# Fitting a nanobody to the strands and helices of a nucleotidyl transferase domain

A site built from strands, helices and loops poses several chemical problems at once. Exposed backbone needs hydrogen-bond partners, nonpolar side chains need cover, and acidic and basic groups lie close together. The target here, a polymerase nucleotidyl transferase domain-containing protein from an Acidobacteriota bacterium, offered such a site to a nanobody. All structures and binding effects described, however plausible, were predicted and not measured.

Target sequence: MSGRQKYFQLNHEYPLFDEVGSIVAKTIGVVLQIAKSLKKLEGVQEAYLYGSFARNQQDSASDIDVLVVGNPKGGALAEEMRKLERRLGREINYTVLAPKEFESRRARKDAFLENVWHNKRVSLVGAA

Starting nanobody: QVQLVESGGGLAQAGGSLRLSCAASGRTFRIRTTAWFRQPPGKEREFVAAGFWRRGSTYYADSVKGRFTISRDNAKNTVYLQMNSLKPEDTAVYYCAASEAGFYSSPEQVLYWGQGTQVTVSS

The two are predicted to dock like this:
């Protein structure tokens, strides 16, 4: 059976058209790379891109803003974020909230989370 | 390595003020955020305030908002916590914390801790 060779060759082809087409052009590489890196980490439950990159209003000095909900190990997360910063050529400002803290602050309308939720954001990790 | 040294703790009366300092040394260029946490008697360590230095953003726990102010002296690699209108419930060991990330609500994300300074507020 040579079906394995056919699938292997398909996996070496250019990026899938649907994935490229589903991303706002200015943020396509950012969303895909950050999401891939965060999915490698244990403890990441949800993650979001927000701020100027989520709104396509970034300039050459803009940082990438990421919210992480979960309990990843801080050293492992920091190492992955440093790798991403080198690859993307931009600093990543990320905030990590434990799930219980995240839900509690959402319910109390925490000023930071209210700002994130009242503006455009892009899901990086998680179903919702 | 980054080393953090707190100072400025002590005794205060309710309604009074204290200013805590956190001097950072070592490879500080990687530190993006500095925060204050506190551990009240018999309780878990809890978030107090954080500064996100590149953006100049600050964040506070609801229990201290309007009373405490975090600030930084870039030239001295020192972060301050100005504590006004102190209450007996502010009694705790206060810790300076630093990370390459924002961690103002989850102490497991802290990369470096200071040794802590005691603040006691009497009525």
């Amino acid at each position: 059976m040579s079906g394995r060779q056919k699938y292997f060759q398909l996996n070496h082809e250019y990026p899938l058209f649907d994935e490229v087409g589903s991303i706002v052009a200015k943020t396509i590489g950012v969303v895909l790379q950050i999401a891939k890196s965060l999915k490698k980490l244990e403890g990441v439950q949800e993650a979001y891109l927000y701020g100027s990159f989520a709104r396509n209003q970034q300039d050459s000095a803009s940082d990438i803003d990421v919210l992480v909900v979960g309990n990843p190990k801080g050293g492992a997360l920091a190492e992955e974020m440093r790798k991403l910063e080198r690859r993307l050529g931009r600093e990543i400002n990320y905030t990590v909230l434990a799930p219980k803290e995240f839900e509690s602050r959402r319910a109390r309308k925490d000023a930071f989370l209210e700002n994130v939720w009242h503006n455009k954001r892009v899901s990086l990790v998680g179903a919702a | 390595q980054v080393q953090l040294v707190e100072s400025g703790g002590g005794l205060a009366q309710a309604g009074g003020s204290l200013r805590l300092s956190c001097a950072a040394s070592g490879r500080t260029f990687r530190i993006r955020t500095t925060a204050w946490f506190r551990q009240p008697p018999g309780k878990e360590r809890e978030f107090v305030a954080a500064g996100f230095w590149r953006r100049g953003s600050t964040y506070y726990a609801d229990s201290v908002k309007g009373r405490f102010t975090i600030s930084r002296d870039n030239a001295k690699n020192t972060v301050y916590l100005q504590m006004n209108s102190l209450k007996p419930e502010d009694t705790a060991v206060y810790y300076c914390a630093a990370s390459e990330a924002g961690f103002y609500s989850s102490p497991e994300q802290v990369l470096y801790w200071g040794q802590g300074t005691q603040v006691t507020v009497s009525s």

Residues are numbered sequentially along each chain, without an antibody numbering scheme. In the starting model, the binder's CDR3 loop lay along the target strand containing Tyr94 and Val96, while arginines in CDR1 and CDR2 reached target carboxylates. Each trial made replacements in the parent sequence, the best design up to that point, and was compared with it.

## Trial 1: L111E

Binder Leu111, in CDR3, grazed the target's Gly74, Gly75 and Ala78. With glutamate there, the design ranked worse and was dropped. No reliable pose emerged, perhaps because this small-residue helix surface offered little to compensate a charge.

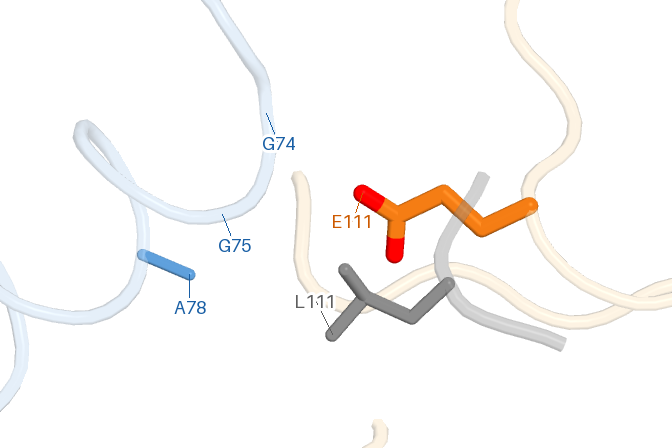
L111E beside target Gly74, Gly75 and Ala78, with the old side chain gray, the new one orange and target residues blue. Throughout, dashed lines are the polar contacts of just the one model drawn; some don't hold up in repeat predictions, and the text doesn't count them.

## Trial 2: F103Q and Q109H

In CDR3, Phe103 had no steady contact, while Gln109 hydrogen-bonded to the backbone of target Pro72 and touched Val96. The pair ranked far better and became the parent sequence.

Gln103 lay against target Thr95, paired backbones with Val96 and hydrogen-bonded to Arg105. His109 bonded to the target's Gly70 backbone and rested on Asn71, Val96, Leu97 and Ala98. Binder Arg32 also switched its salt bridge from target Glu85 to Glu91. CDR3 seemed better anchored, although this trial could not divide the credit.

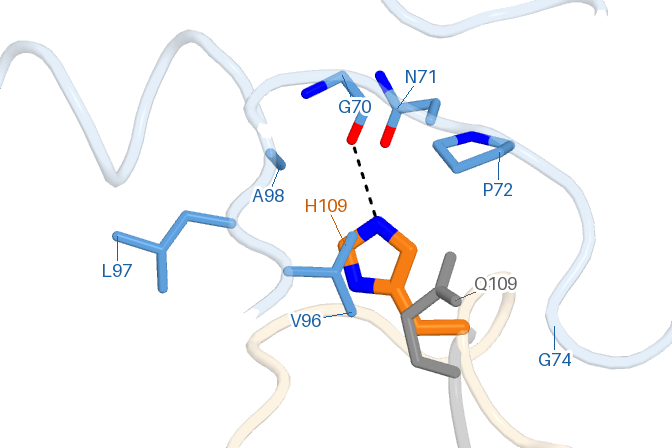
Q109H with target Gly70, Asn71, Pro72 and Val96 to Ala98.

## Trial 3: R30L

Arg30, in CDR1, formed a salt bridge with target Glu85 and leaned against Arg82 despite their like charges. Leucine ranked far worse, leaving the parent sequence in place. The pose became uncertain, suggesting that the salt bridge outweighed any repulsion.

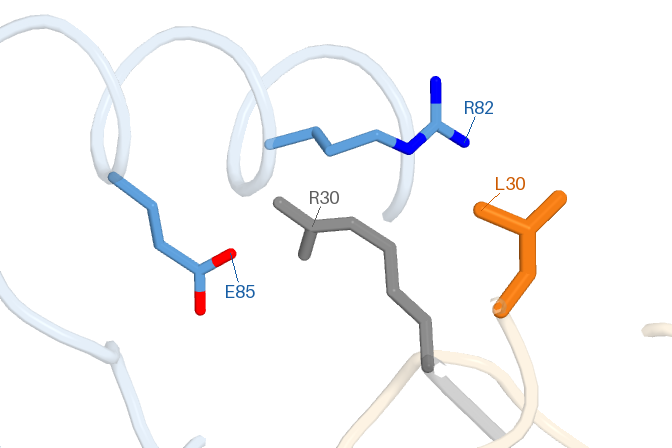
R30L near target Arg82 and Glu85.

## Trial 4: Y104W and V110T

Binder Tyr104 only brushed target Val96, and Val110 only brushed Gly74. Together the replacements ranked worse and were discarded. Both new side chains remained just as peripheral, so the contacts did not explain the loss.

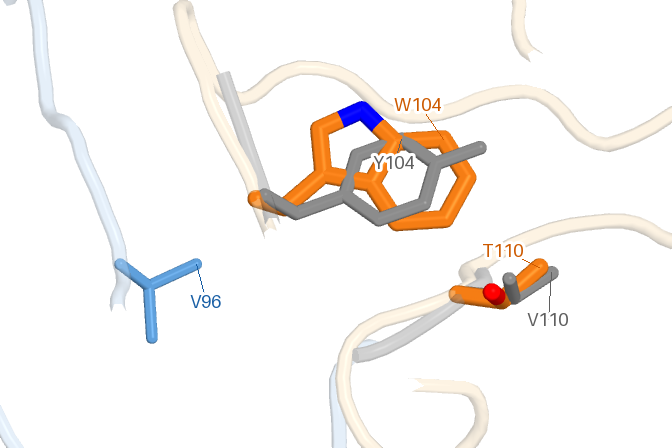
Y104W and V110T, shown with target Val96.

## Trial 5: Y112W

Binder Tyr112 made slight contact with target Arg82. The tryptophan variant ranked far worse and was set aside. It found no steady partner, and among other shifts, binder Arg30 lost its bridge to target Glu85 and binder Arg54 its bond to Asn93. The larger ring may have disturbed how the loops sat.

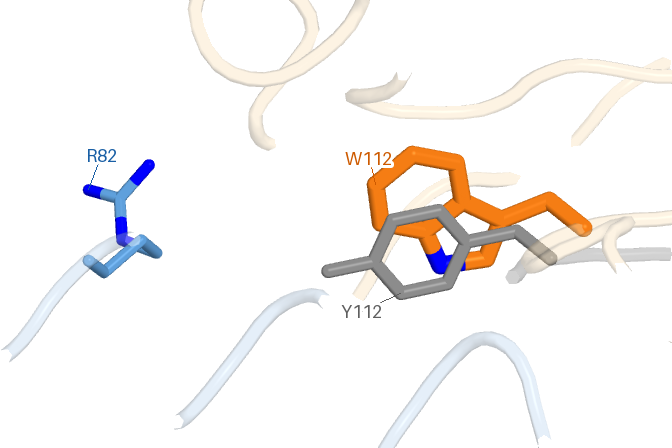
Y112W beside target Arg82.

## Trial 6: A101I

The methyl group of binder Ala101 rested against target Tyr94. Isoleucine ranked far worse, and alanine stayed. The complex could not be modelled with confidence; a branched side chain probably needed more room than the strand allowed.

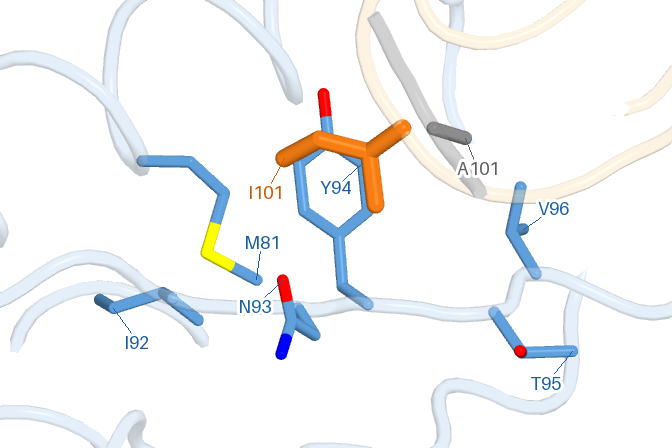
A101I laid onto the parent's pose, with target Met81 and Ile92 to Val96.

## Trial 7: R54L and S105K

Arg54, in CDR2, bridged to target Asp63 and Glu91 and hydrogen-bonded to Asn93. Ser105, in CDR3, bonded to the backbone of target Val96 and Ala98 and touched Leu97 and Glu101. This combination ranked far worse and was abandoned. It gave no dependable pose. Lost salt bridges, a lysine near target Arg105, or both could have been responsible.

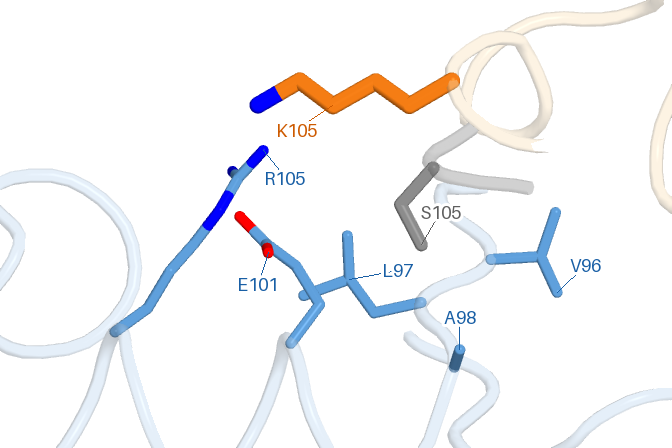
S105K laid onto the parent's pose, with target Val96 to Ala98, Glu101 and Arg105.

## Trial 8: R30K

Lysine preserved the charge of binder Arg30, the partner of target Glu85 and Arg82. The design ranked worse, so arginine remained. Lys30 scarcely reached Glu85. Taken with the leucine result, this suggested that the position needed arginine's reach and flat guanidinium group as well as its charge.

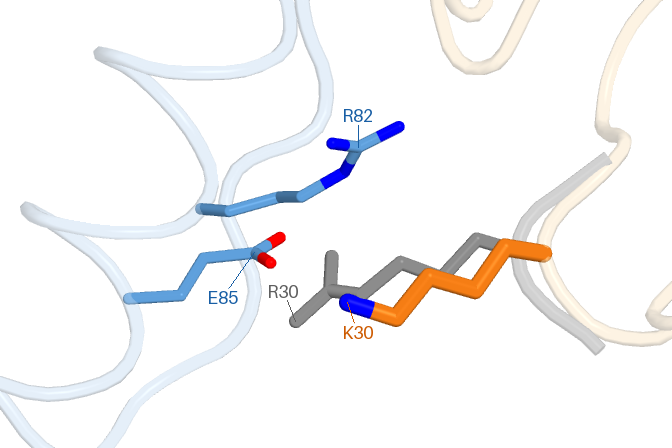
R30K near target Arg82 and Glu85.

## Trial 9: G102F and L111F

Binder Gly102 paired backbones with target Tyr94, and Leu111 now sat against Ala78. With phenylalanine at both positions, the design ranked far worse and went no further. No trustworthy pose was found. Either ring might have crowded the interface.

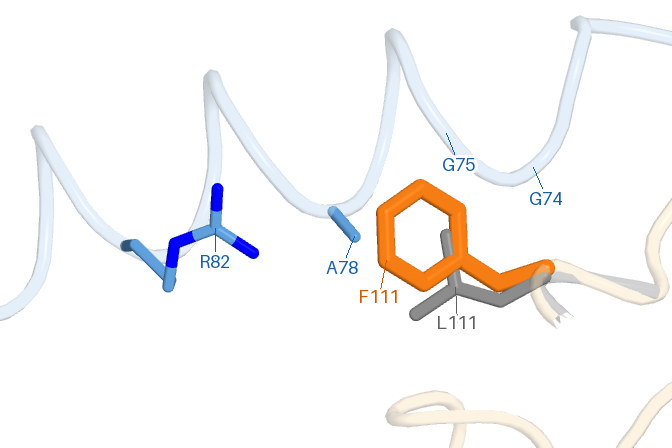
L111F with target Gly74, Gly75, Ala78 and Arg82.

## Trial 10: Y104R and E108Q

Binder Tyr104 skimmed target Val96, while Glu108 made a backbone-to-backbone bond with target Gly74. The variant ranked far worse and was not kept. Its placement was uncertain, and the old contacts offered little explanation, since glutamine could make the same backbone bond. The added net positive charge was one possible cause.

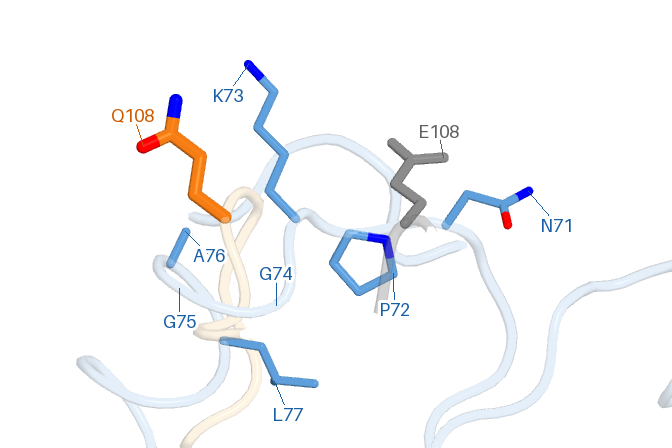
E108Q laid onto the parent's pose, with target Asn71 to Leu77.

## Trial 11: S105Y

Binder Ser105 bonded to the target backbone at Val96 and Ala98 and touched Leu97 and Glu101. Tyrosine ranked better and entered the parent sequence.

It gave up those bonds but spread across target Leu97, Glu101 and Arg105. Binder Tyr59 gained hydrogen bonds to target Arg105 and Arg108, and binder Gln103 moved its bond from Arg105 to Thr95. The ring probably covered this junction of strand and helix more fully than serine could.

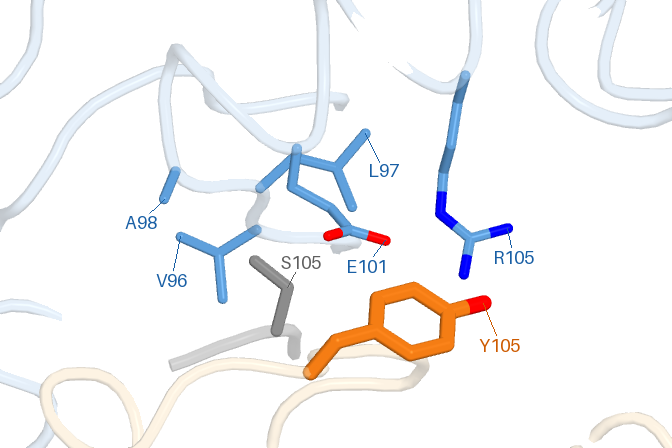
S105Y with target Val96 to Ala98, Glu101 and Arg105.

## Trial 12: Q103F

This replacement restored the original phenylalanine where binder Gln103 hydrogen-bonded to target Thr95 and paired backbones with Val96. It ranked far worse, and glutamine was retained. Phe103 hardly met either residue, and binder Tyr59 lost its bonds to the target arginines. Tested alone, the reversal showed that Gln103 mattered in this background, probably by holding CDR3 against the strand.

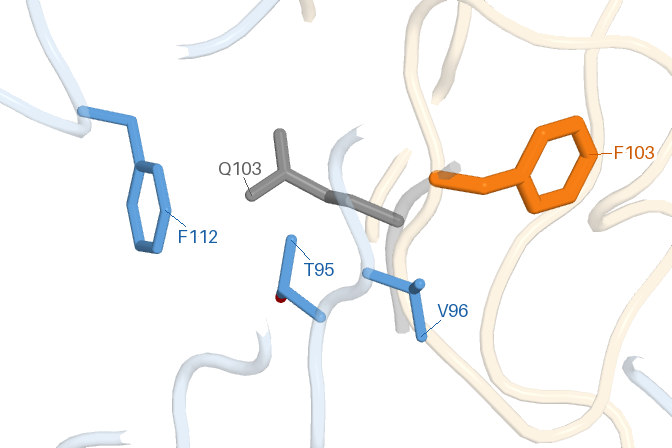
Q103F with target Thr95, Val96 and Phe112.

## Trial 13: L111V

Valine shortened binder Leu111, which lay against target Ala78. The result ranked worse and was not carried forward. Val111 contacted target Gly74 and Gly75 instead, while binder Arg30 lost its bridge to Glu85 and binder Tyr59 its bond to Arg108. Leucine's nonpolar length appeared to suit this helix better than valine or glutamate.

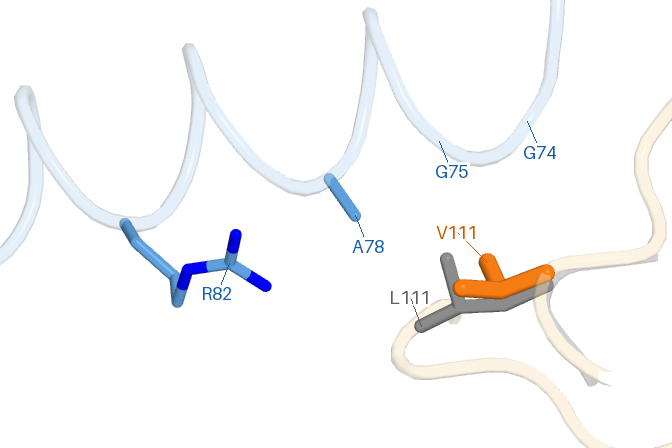
L111V with target Gly74, Gly75, Ala78 and Arg82.

## Trial 14: Y59K

Tyr59, in CDR2, lay against target Arg105 and hydrogen-bonded to it and to Arg108. Lysine ranked far worse, so the parent sequence stood. Those contacts gave way to a positive charge near target Arg108, which was probably repulsive, and binder Tyr105 lost touch with target Glu101.

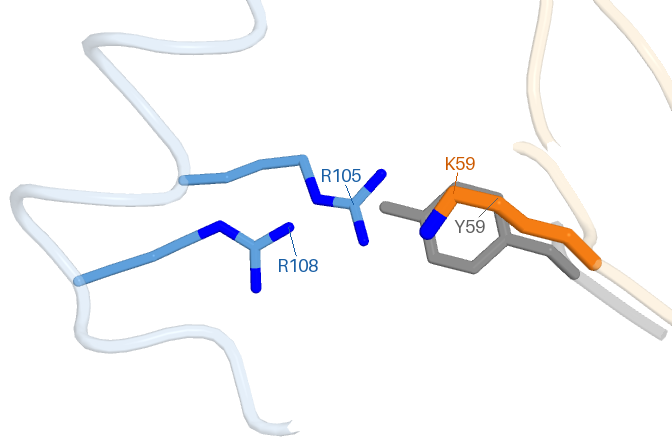
Y59K near target Arg105 and Arg108.

## Trial 15: G102D

Binder Gly102 held target Tyr94 through its backbone alone. Aspartate ranked better, giving a new parent sequence. Asp102 kept the backbone bond and added contact with target Asn93, to which binder Arg32 now hydrogen-bonded. A short polar side chain apparently fitted here and may have helped organize its neighbors.

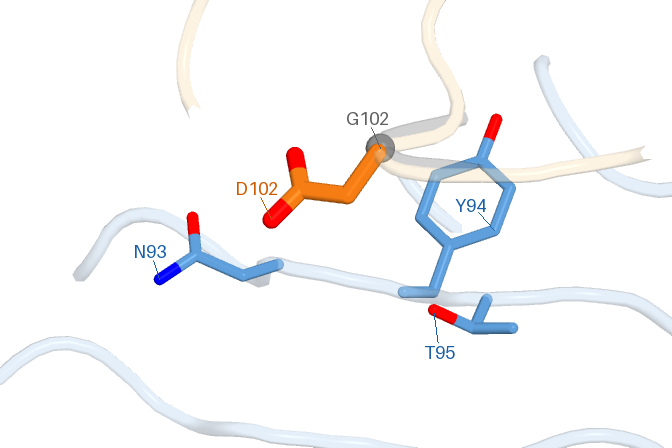
G102D with target Asn93, Tyr94 and Thr95.

## Trial 16: Y105S and H109N

Binder Tyr105 covered target Leu97, Glu101 and Arg105. His109 bonded to the target's Gly70 backbone and touched Pro72 and Val96 to Ala98. Ranking far worse, the double replacement was rejected.

Ser105 recovered its backbone bonds but left target Arg105 uncovered. Asn109 bonded to the Pro72 backbone and touched Val96, much as the original glutamine had. Serine had already ranked below tyrosine, so the loss could not be assigned to position 109 alone.

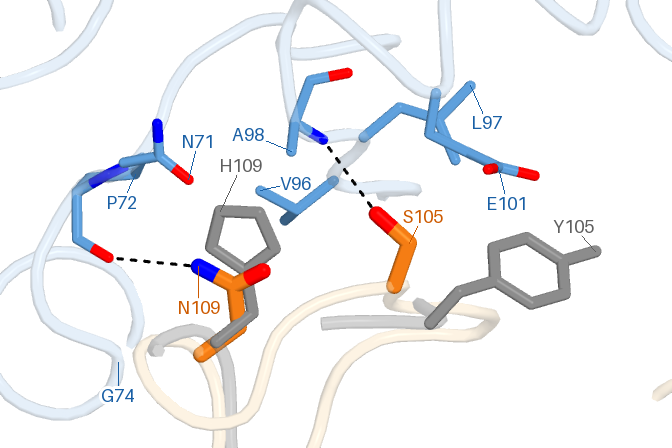
Y105S and H109N with target Asn71, Pro72, Val96 to Ala98 and Glu101.

## Trial 17: A101G

Glycine removed the methyl group that binder Ala101 set against target Tyr94. This ranked far worse, and alanine was kept. Gly101 made only faint contact, and the loop seemed to slip: binder Asp102 took up contacts with target Thr95 and Val96, while Gln103 lost Thr95. Since isoleucine had also ranked far worse, the space appeared sized for a methyl group.

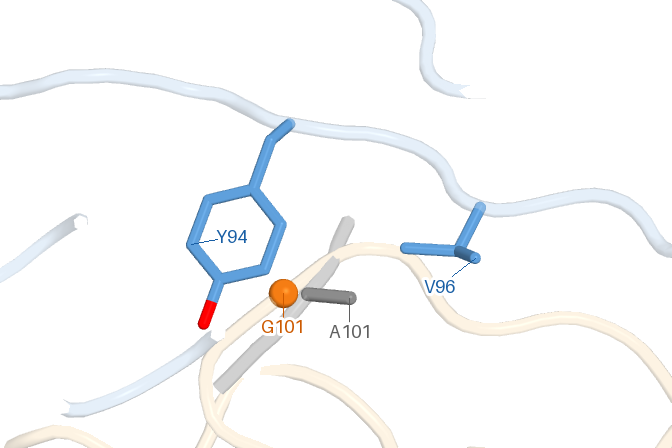
A101G with target Tyr94 and Val96.

## What the target wanted from a binder

The best design carried F103Q, Q109H, S105Y and G102D. It ranked far better than the start, with a confidently predicted interface.

Final nanobody: QVQLVESGGGLAQAGGSLRLSCAASGRTFRIRTTAWFRQPPGKEREFVAAGFWRRGSTYYADSVKGRFTISRDNAKNTVYLQMNSLKPEDTAVYYCAASEADQYYSPEHVLYWGQGTQVTVSS

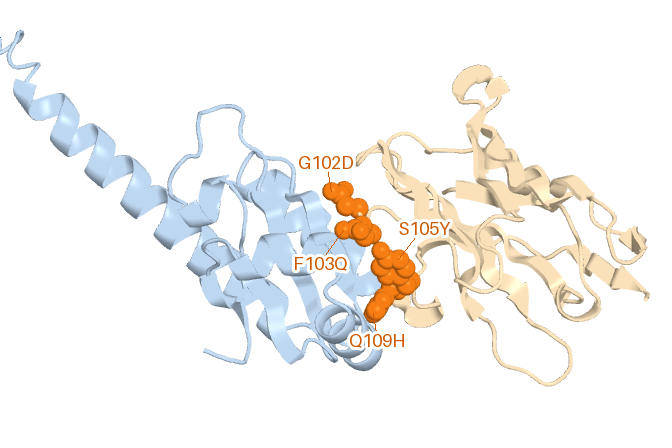
The whole final complex, with the target pale blue, the binder pale orange and side chains that differ from the start as orange spheres.

The predictions favored a CDR3 fitted closely to the target strand from Asn93 to Leu97. On the binder, that meant a methyl group at 101, a short polar aspartate at 102, a hydrogen-bonding glutamine at 103 and an aromatic ring at 105. His109 lay across the strand's end, although its contribution was never isolated, and Leu111 gave nonpolar cover to target Ala78.

Around this core, the models favored binder Arg30 facing target Glu85, and neutral Tyr59 facing target Arg105 and Arg108. Binder Arg32, Arg54 and Glu100 supplied further salt bridges that were not tested individually. The predictions argued against resizing binder position 101, restoring phenylalanine at 103, exchanging Arg30 even for lysine, and placing a charge at 59 or 111. They also discouraged enlarging Tyr112, however slight its contact with the target appeared.